# A minibinder on the helix and loops of a bacterial synthase

The binder covers a surface where the glutamate-rich end of a helix runs into a loop and a strand, next to a short helical stretch nearer the target's C-terminus. This patch belongs to a bacterial 2-C-methyl-D-erythritol 2,4-cyclodiphosphate synthase. Every structure and every effect on binding described here is a computer's prediction, and none has been measured.

The target's sequence: MRIGMGYDVHRLTEDRKLILGGVSIPYEKGLLGHSDADVLVHAIMDALLGAAALGDIGQHFPDTDPRYEGASSIELLRKVGELLEENLYMIGNIDATVIAQRPKLAPYREQMTDNIANALGIEKQQINIKATTEEGLGFTGSGEGISAQAVAMLLTAENYKSYDVAQPSGCGGCGGCPNQAGQNNEF

The starting binder, 65 residues long: GNETEAELVIKSLKLIKKLDPKSAKRAMKIVKRAVKSGNKDGLAMLLESLKRQDRRRARKKKKKQ

Backbone model:
Amino acid sequence: MRIGMGYDVHRLTEDRKLILGGVSIPYEKGLLGHSDADVLVHAIMDALLGAAALGDIGQHFPDTDPRYEGASSIELLRKVGELLEENLYMIGNIDATVIAQRPKLAPYREQMTDNIANALGIEKQQINIKATTEEGLGFTGSGEGISAQAVAMLLTAENYKSYDVAQPSGCGGCGGCPNQAGQNNEF
Amino acid sequence: GNETEAELVIKSLKLIKKLDPKSAKRAMKIVKRAVKSGNKDGLAMLLESLKRQDRRRARKKKKKQ
Repeated sequence: MRIGMGYDVHRLTEDRKLILGGVSIPYEKGLLGHSDADVLVHAIMDALLGAAALGDIGQHFPDTDPRYEGASSIELLRKVGELLEENLYMIGNIDATVIAQRPKLAPYREQMTDNIANALGIEKQQINIKATTEEGLGFTGSGEGISAQAVAMLLTAENYKSYDVAQPSGCGGCGGCPNQAGQNNEF
Repeated sequence: GNETEAELVIKSLKLIKKLDPKSAKRAMKIVKRAVKSGNKDGLAMLLESLKRQDRRRARKKKKKQ
């Protein structure tokens, strides 16, 4: 089991599209960067690469490499997923937070989840995307930028767990019941 | 689903032989540990990952022709 984290930030500016989680979001400003500046996907890529000890997004997709000019961050995420497979890692889960004062992101979260899950070849329940503000504080609260952070867990075939949950069988003396010693004795 | 652990291992070994030696050695370690832990779901997911890698290699070869 391996854990990684990622963080990214981009400035909001006029005359740019706002792309988060591969979704083009209607807004008067977009994120400034060399790529499509998808800060959420970048944070996820760095979390995954970090968990695998494979460096960071800048090492794999340098701004100076013309092969990646014009590529969407979702396309780069798919390549990160392939790199994880080549290193025999499986994604356990991903938890990510977008920090933005505006626009409201709730209407787009499902599509972001779908785009990222499809790019990585994982189930929707393996990824969670949250959005929050900073209560008007700092560069995100003032609307100067958007940041994102992510945590990812990687597994191998040894410790992989299915997300299909079987109904527990009864405790009919067969020894199949889990030990309840960890259950809370308090209310 | 209906495949046995042994069937998953045999199919995986055929694909592992196509990897470079360092990756093949690491893949064999992971298979051995998954068998010891009885993790059939992990072995099934590994096999699917190896199949996807094999298909990608085949597509890259076809494009070079």

The binder faces the target with its second and third helices and the loop joining them. Helix 2 runs from the target's Leu88 toward Ala157 and Glu158, while helix 3 crosses Tyr160 and Met90 to reach Glu82, Glu85 and Glu86. Mutations always refer to the binder, and each round is compared with the baseline, the best design so far.

## Helix 3 and the connecting loop

In round 1, what does Leu46Ile, in helix 3, do to the interaction? It is predicted to loosen it. Leu46 rests against the target's Ala157, whereas the variant cannot be placed reliably. Isoleucine is equally hydrophobic but branches closer to the backbone, which may fit poorly in these surroundings. We keep leucine.

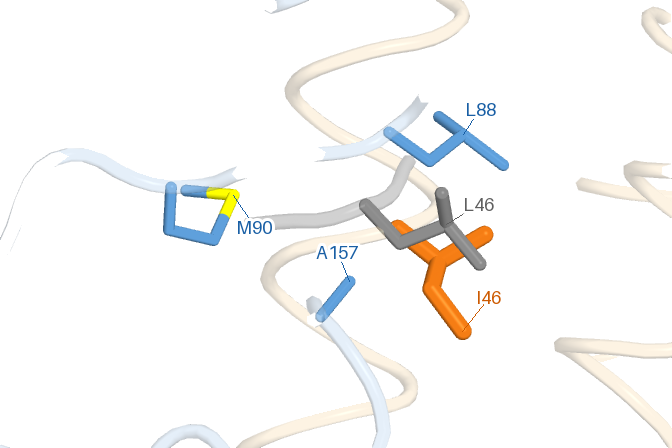
Leu46Ile near the target's Leu88, Met90 and Ala157, with the old side chain gray, the new one orange and the target's residues blue. Each close-up shows one of several predicted models, with close polar atoms joined by dashes; the discussion ignores those that don't recur across predictions.

Is round 2's combination of Asn39Tyr, Leu43Val, Gln53Met and Arg56Glu neutral for binding? No, it is predicted to be very detrimental, and we drop it. In the baseline, the loop's Asn39 hydrogen-bonds to the target's backbone at Ala157, Glu158 and Tyr160. In helix 3, Leu43 grazes Ala157, Gln53 hydrogen-bonds to the backbone of Glu85, and Arg56 forms a salt bridge with its side chain. No dependable pose survives. Putting a negative charge beside Glu85 is a plausible cause, though four simultaneous mutations leave the blame open.

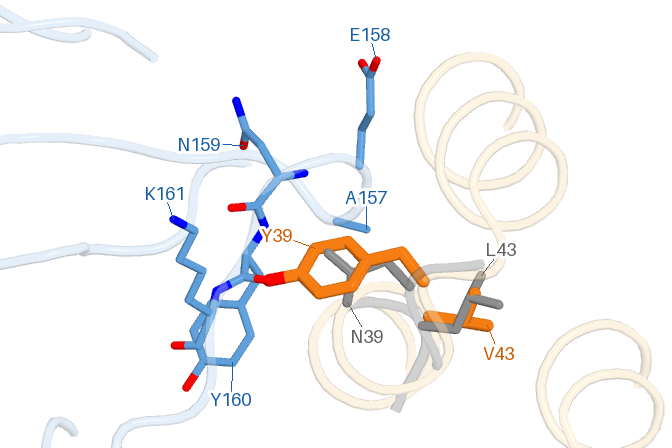
Asn39Tyr and Leu43Val, laid onto the earlier design's pose, beside the target's Ala157 to Lys161.

## The surface around Leu88 and Ala157

Does round 3's Ser23Ile variant, altered in helix 2, bind less well than the baseline? No, it is predicted to bind better. Serine hardly reaches the target's Leu88, but isoleucine packs against it, probably helping by covering exposed hydrophobic surface. The binder's Ala27 now meets Leu88 too, and Arg33 gains a salt bridge to Glu158. Ala34 trades Ala157 for Glu158, while Ser37 loses a backbone hydrogen bond. Ile23 joins the baseline.

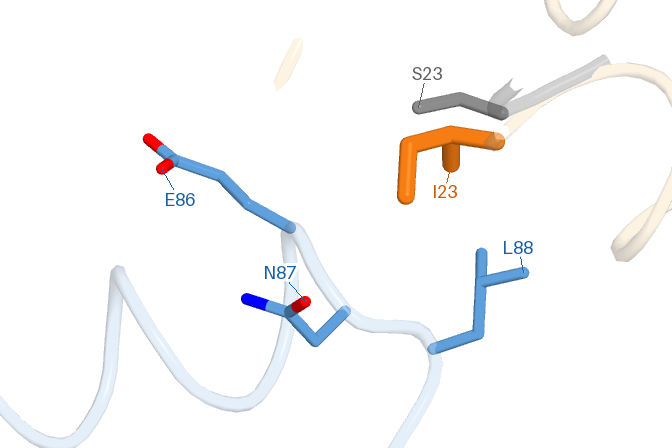
Ser23Ile beside the target's Glu86, Asn87 and Leu88.

Is binding preserved when round 4 applies Leu46Ile to this new baseline? No, predicted binding falls sharply, and leucine stays. Both side chains touch the target's Ala157, so the contacts do not explain the loss.

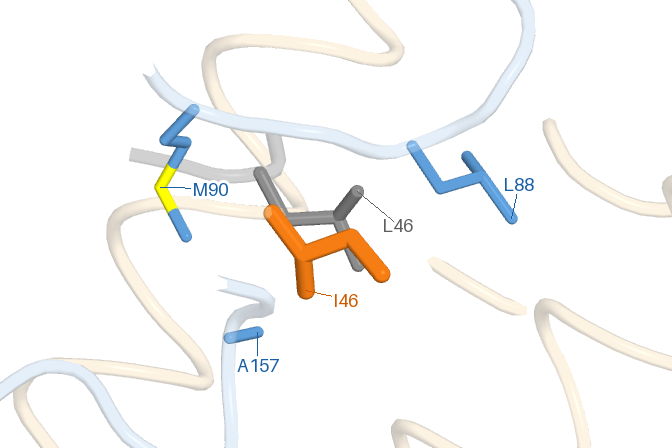
Leu46Ile with the target's Leu88, Met90 and Ala157.

What do Ala27Ser, Asn39Gln, Gly42Ser and Leu46Glu do together in round 5? They greatly loosen the modelled interaction and are discarded. The binder's Ala27 and Leu46 had made nonpolar contacts with the target's Leu88 and Ala157, Asn39 had bonded to its backbone, and Gly42 in helix 3 had skimmed Met90, Ala157 and Tyr160. The variant finds no settled position. Burying glutamate against Ala157 could be costly, but that mutation is never tested alone.

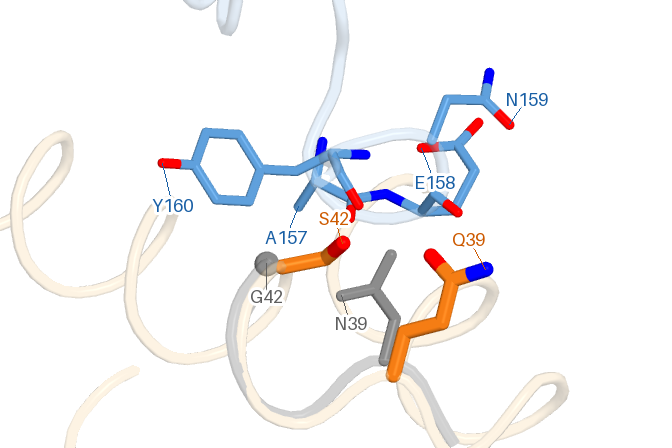
Asn39Gln and Gly42Ser, superposed on the earlier pose, near the target's Ala157 to Tyr160.

Is Ala27Met, in round 6, a neutral change? No, the prediction is much worse, so alanine remains. Ala27 fits against the target's Leu88 from helix 2, and with methionine the binder's placement becomes uncertain. There may simply be too little room for a long side chain.

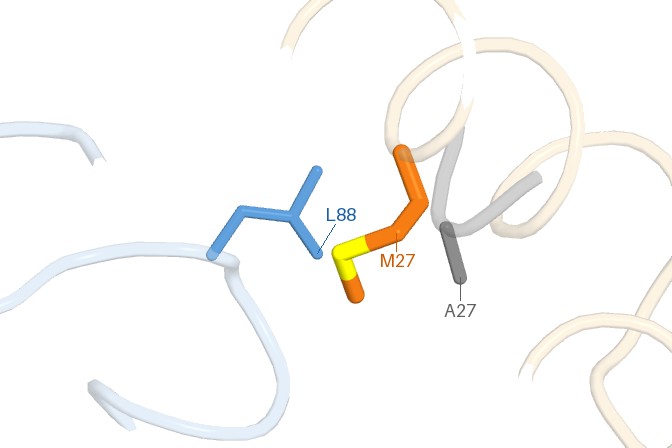
Ala27Met next to the target's Leu88.

## Along both binding helices

Does round 7's variant, with Ser37Lys, Met45Phe and Gln53Met, bind less well? No, its predicted binding improves. At the end of helix 2, serine had only brushed the target's Glu158, whereas lysine lies against this oppositely charged residue and hydrogen-bonds to Asn159. In helix 3, Phe45 takes over methionine's contacts with Met90 and Tyr160, offering them a flat aromatic face. Met53 gives up glutamine's hydrogen bond but still rests on Glu85 and Glu86.

Nearby, the binder's Ser49 and Arg52 settle against Glu85 and Arg56 adds a salt bridge to Glu86, while Asn39 loses its bond to Ala157. All three mutations carry forward and share the credit.

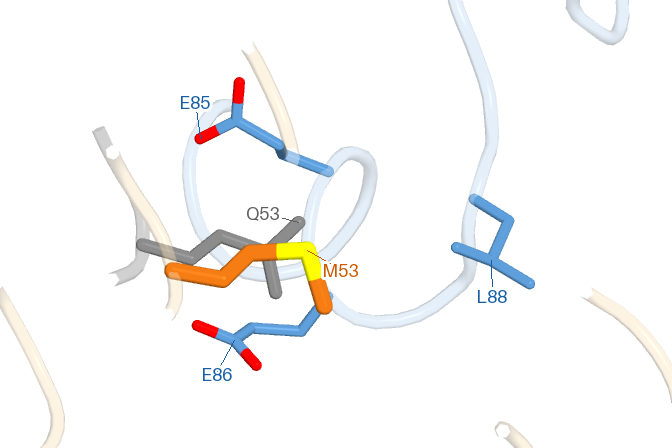
Gln53Met beside the target's Glu85, Glu86 and Leu88.

Is binding preserved with Ile30Met, in helix 2, in round 8? No, it is predicted to drop steeply. Isoleucine spans the target's Leu88, Thr156 and Ala157, while methionine loses touch with Ala157. The more flexible chain may fill this space less well in the present pose. We keep Ile30.

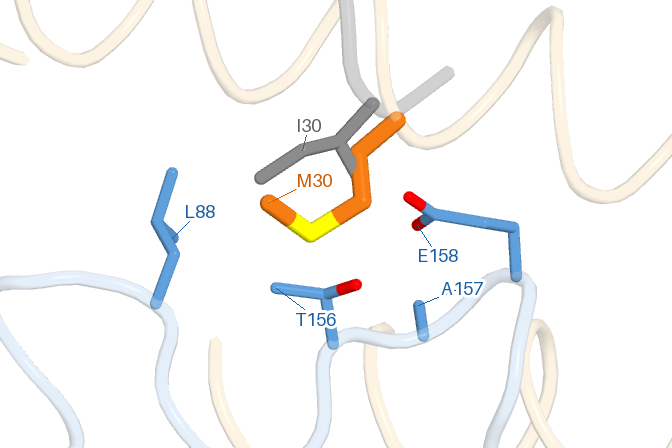
Ile30Met among the target's Leu88, Thr156, Ala157 and Glu158.

How do round 9's Ile23Ser, Ala34Leu and Lys37Glu, all in helix 2, affect the interaction? They are predicted to weaken it severely. Ile23 had covered the target's Leu88, and Ala34 and Lys37 had lain against Glu158. Now no convincing pose emerges. Undoing round 3 and setting one acid beside another could both contribute, and the baseline stands.

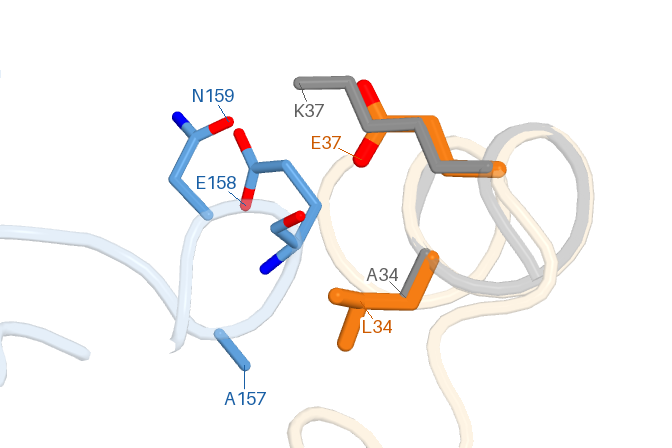
Ala34Leu and Lys37Glu, overlaid on the earlier pose, by the target's Ala157, Glu158 and Asn159.

Is Ala34Leu neutral on its own, in round 10? No, it is strongly detrimental in the prediction, and we leave it out. Leucine reaches the target's Ala157 as well as Glu158, and the binder's Asp41 picks up Ser162. However, Ala27 leaves Leu88, Ile30 leaves Ala157, and Lys37 stops packing against Glu158. The extra bulk seems to displace its neighbors along helix 2.

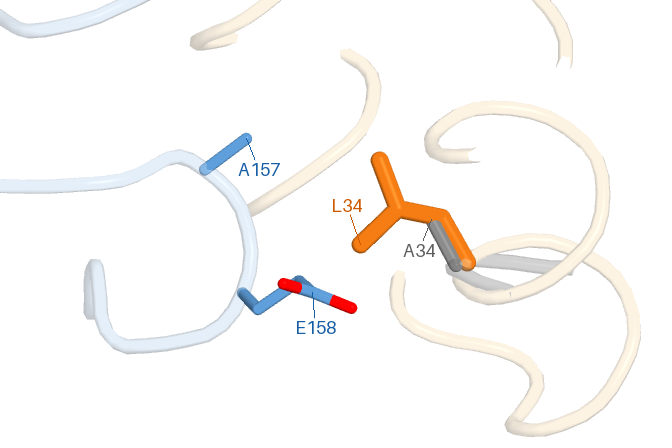
Ala34Leu at the target's Ala157 and Glu158, with the old binder laid onto the new pose.

## The target's glutamates and the backbone near Tyr160

Does round 11's variant, with Ile30Leu, Asn39Lys and Arg52Glu, bind less well? Yes, far less well by prediction, so we reject it. Ile30 had packed between the target's Leu88 and Ala157, Asn39 had bonded to the backbone of Glu158 and Tyr160, and Arg52 in helix 3 had paired with Glu85. The variant has no trustworthy pose. Repulsion from Glu85 is one possible reason among several.

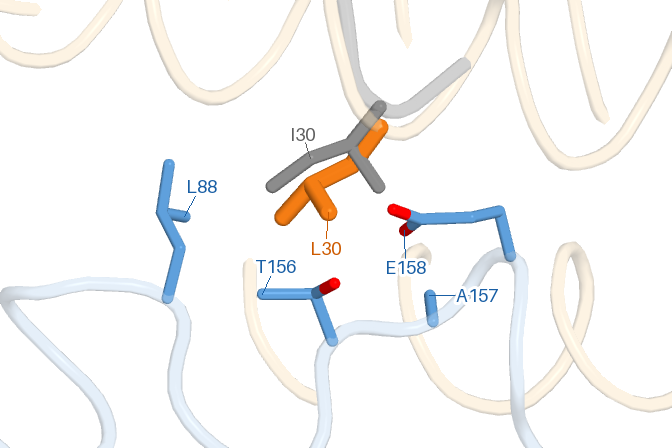
Ile30Leu, placed on the earlier pose, near the target's Leu88, Thr156, Ala157 and Glu158.

Is binding preserved in round 12, with Gly42Met, Phe45Tyr, Ser49Gln and Arg52Asn in helix 3? No, computed binding is greatly reduced, and none is kept. Gly42 had grazed the target's Ala157 and Tyr160, Phe45 had covered Met90 and Tyr160, and Ser49 and Arg52 had held Glu85 by a hydrogen bond and a salt bridge. The variant's position is unresolved, perhaps through crowding at position 42 or the lost charge at 52.

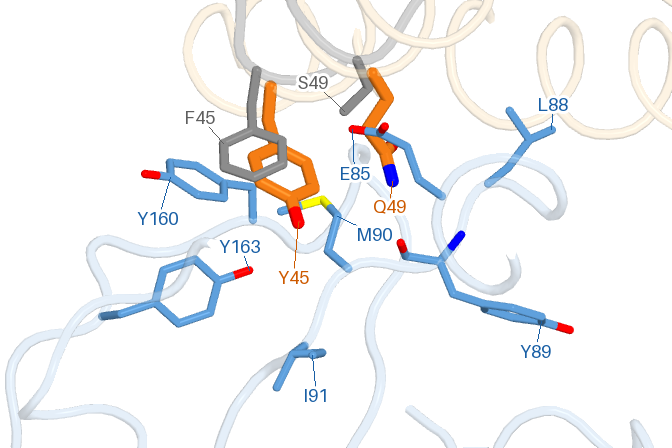
Phe45Tyr and Ser49Gln, laid onto the earlier pose, near the target's Glu85, Leu88, Tyr89, Met90 and Tyr160.

What do Asn39Ala, Phe45Tyr and Arg52Leu do in round 13? They loosen the predicted interaction considerably, leaving the baseline in place. Tyr45 keeps phenylalanine's partners, but Ala39 merely touches the target's Glu158, without asparagine's hydrogen bonds. Leu52 scarcely reaches Glu85, and the binder's Ser49 lets go of it too. The lost polar contacts are a likely explanation, though tyrosine is not cleared.

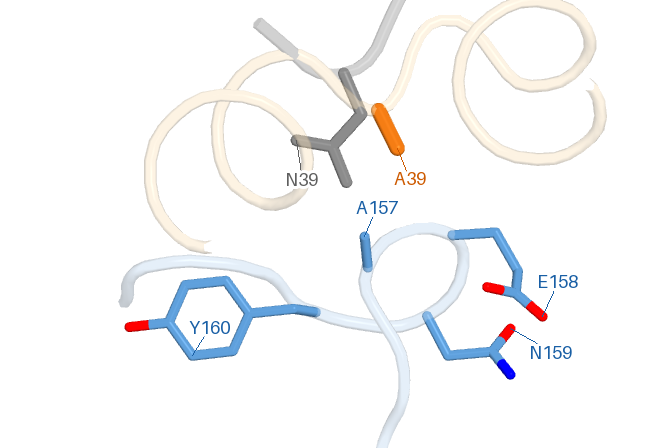
Asn39Ala beside the target's Ala157 to Tyr160.

Are Ile30Met, Asn39Gln, Arg52Glu and Arg56Gln, combined in round 14, neutral? No, they are predicted to be highly detrimental and are set aside. They disturb Ile30's packing, Asn39's hydrogen bonds and both arginines' salt bridges, and no clear pose results. Helix 3 loses positive charge just where it faces the target's Glu82, Glu85 and Glu86, which plausibly contributes.

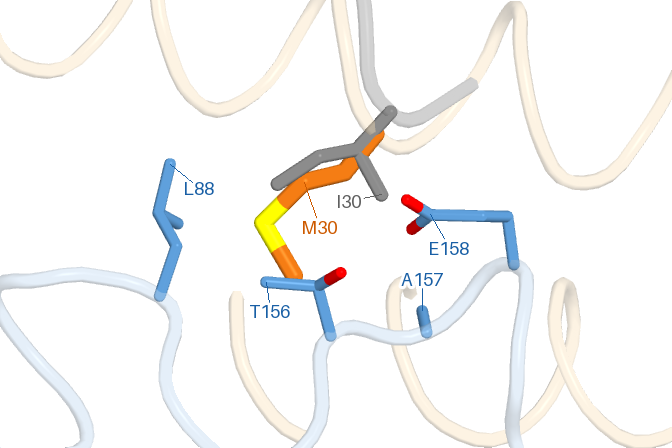
Ile30Met, superposed on the earlier pose, with the target's Leu88, Thr156, Ala157 and Glu158.

## The patch from Leu88 to Met90

Does round 15's variant, with Ile30Met, Ala34Leu, Leu46Ile and Ser49Ile, bind less well? No, it is predicted to bind better, and all four enter the baseline. The binder shifts on the target. Met30 trades Thr156 for Glu158 while keeping Leu88 and Ala157, Leu34 adds Ala157, and Ile46 adds Leu88. Ile49 gives up serine's hydrogen bond to Glu85 but spreads across Glu85, Leu88, Tyr89 and Met90. The binder's Ile23 moves from Leu88 to Glu86, and Arg26 switches its backbone hydrogen bond from Asn87 to Glu86.

Three of these mutations lowered predicted binding when tried singly, so their value evidently depends on their neighbors. Ile49 may favor a pose that accommodates them, but no variant isolates its effect.

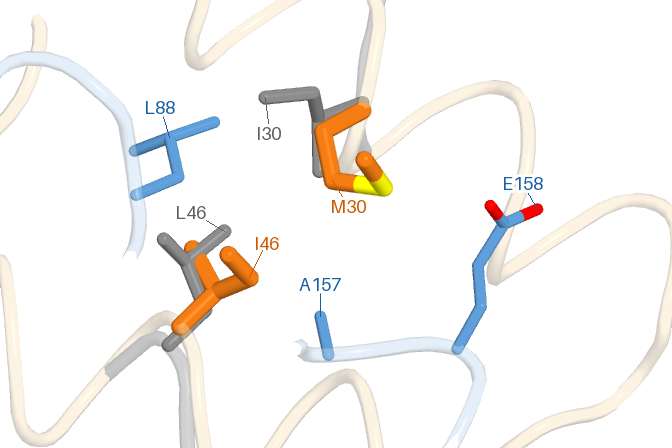
Ile30Met and Leu46Ile at the target's Leu88, Ala157 and Glu158, with the old binder laid onto the new pose.

Is binding preserved in round 16, with Asn2His near the N-terminus and Phe45Leu, Leu47Ala and Glu48Asp in helix 3? No, it is predicted to decline, and the baseline holds. Positions 2 and 47 have no lasting target contact before or after. Leu45 keeps phenylalanine's partners, but the shorter Asp48 nearly loses Met90, and the binder's Arg52 stops packing against Glu85. Asn39 regains backbone hydrogen bonds to Ala157 and Glu158. Thinner coverage of Met90 may outweigh that gain, though the cause is uncertain.

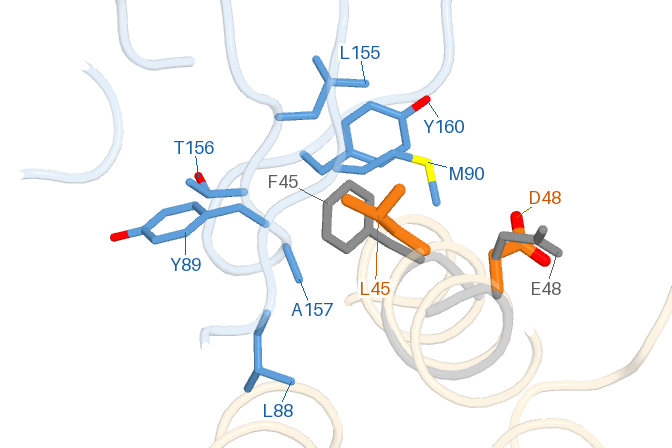
Phe45Leu and Glu48Asp near the target's Leu88, Tyr89, Met90, Ala157 and Tyr160.

## The whole interface

The best design comes from round 15 and also carries the mutations of rounds 3 and 7. It has a confidently modelled interface and is predicted to bind far better than the starting binder.

Its sequence: GNETEAELVIKSLKLIKKLDPKIAKRAMKMVKRLVKKGNKDGLAFILEILKRMDRRRARKKKKKQ

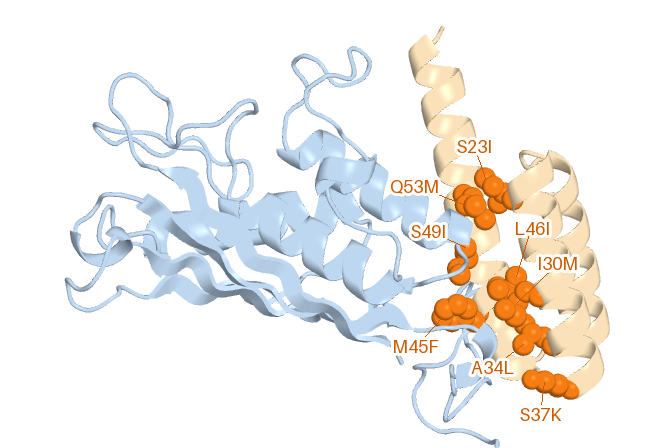
The whole final complex, with the target pale blue, the binder pale orange and side chains that differ from the start as orange spheres.

What does this target want? The predictions favor a hydrophobic center, with the binder's Met30, Leu34, Phe45, Ile46 and Ile49 fitted as a set over the target's Leu88, Met90, Ala157 and Tyr160. Nonpolar Ile23 and Met53 extend that cover to Glu86. Around the center, they favor positive charges: Arg33 and Lys37 for the target's Glu158, and Arg52, Arg56 and Lys60 for Glu82 and Glu85. The binder's Arg26 and Asp41 add hydrogen bonds to the target's backbone.

The predictions disfavor a long side chain at binder position 27 and isolated swaps at 30, 34 or 46. Acids at 37, 46, 52 or 56 and replacements for Asn39 or Gly42 also fared badly, though only ever alongside other mutations. Overall, they favor hydrophobic side chains that fit together, bordered by basic residues facing the target's glutamates.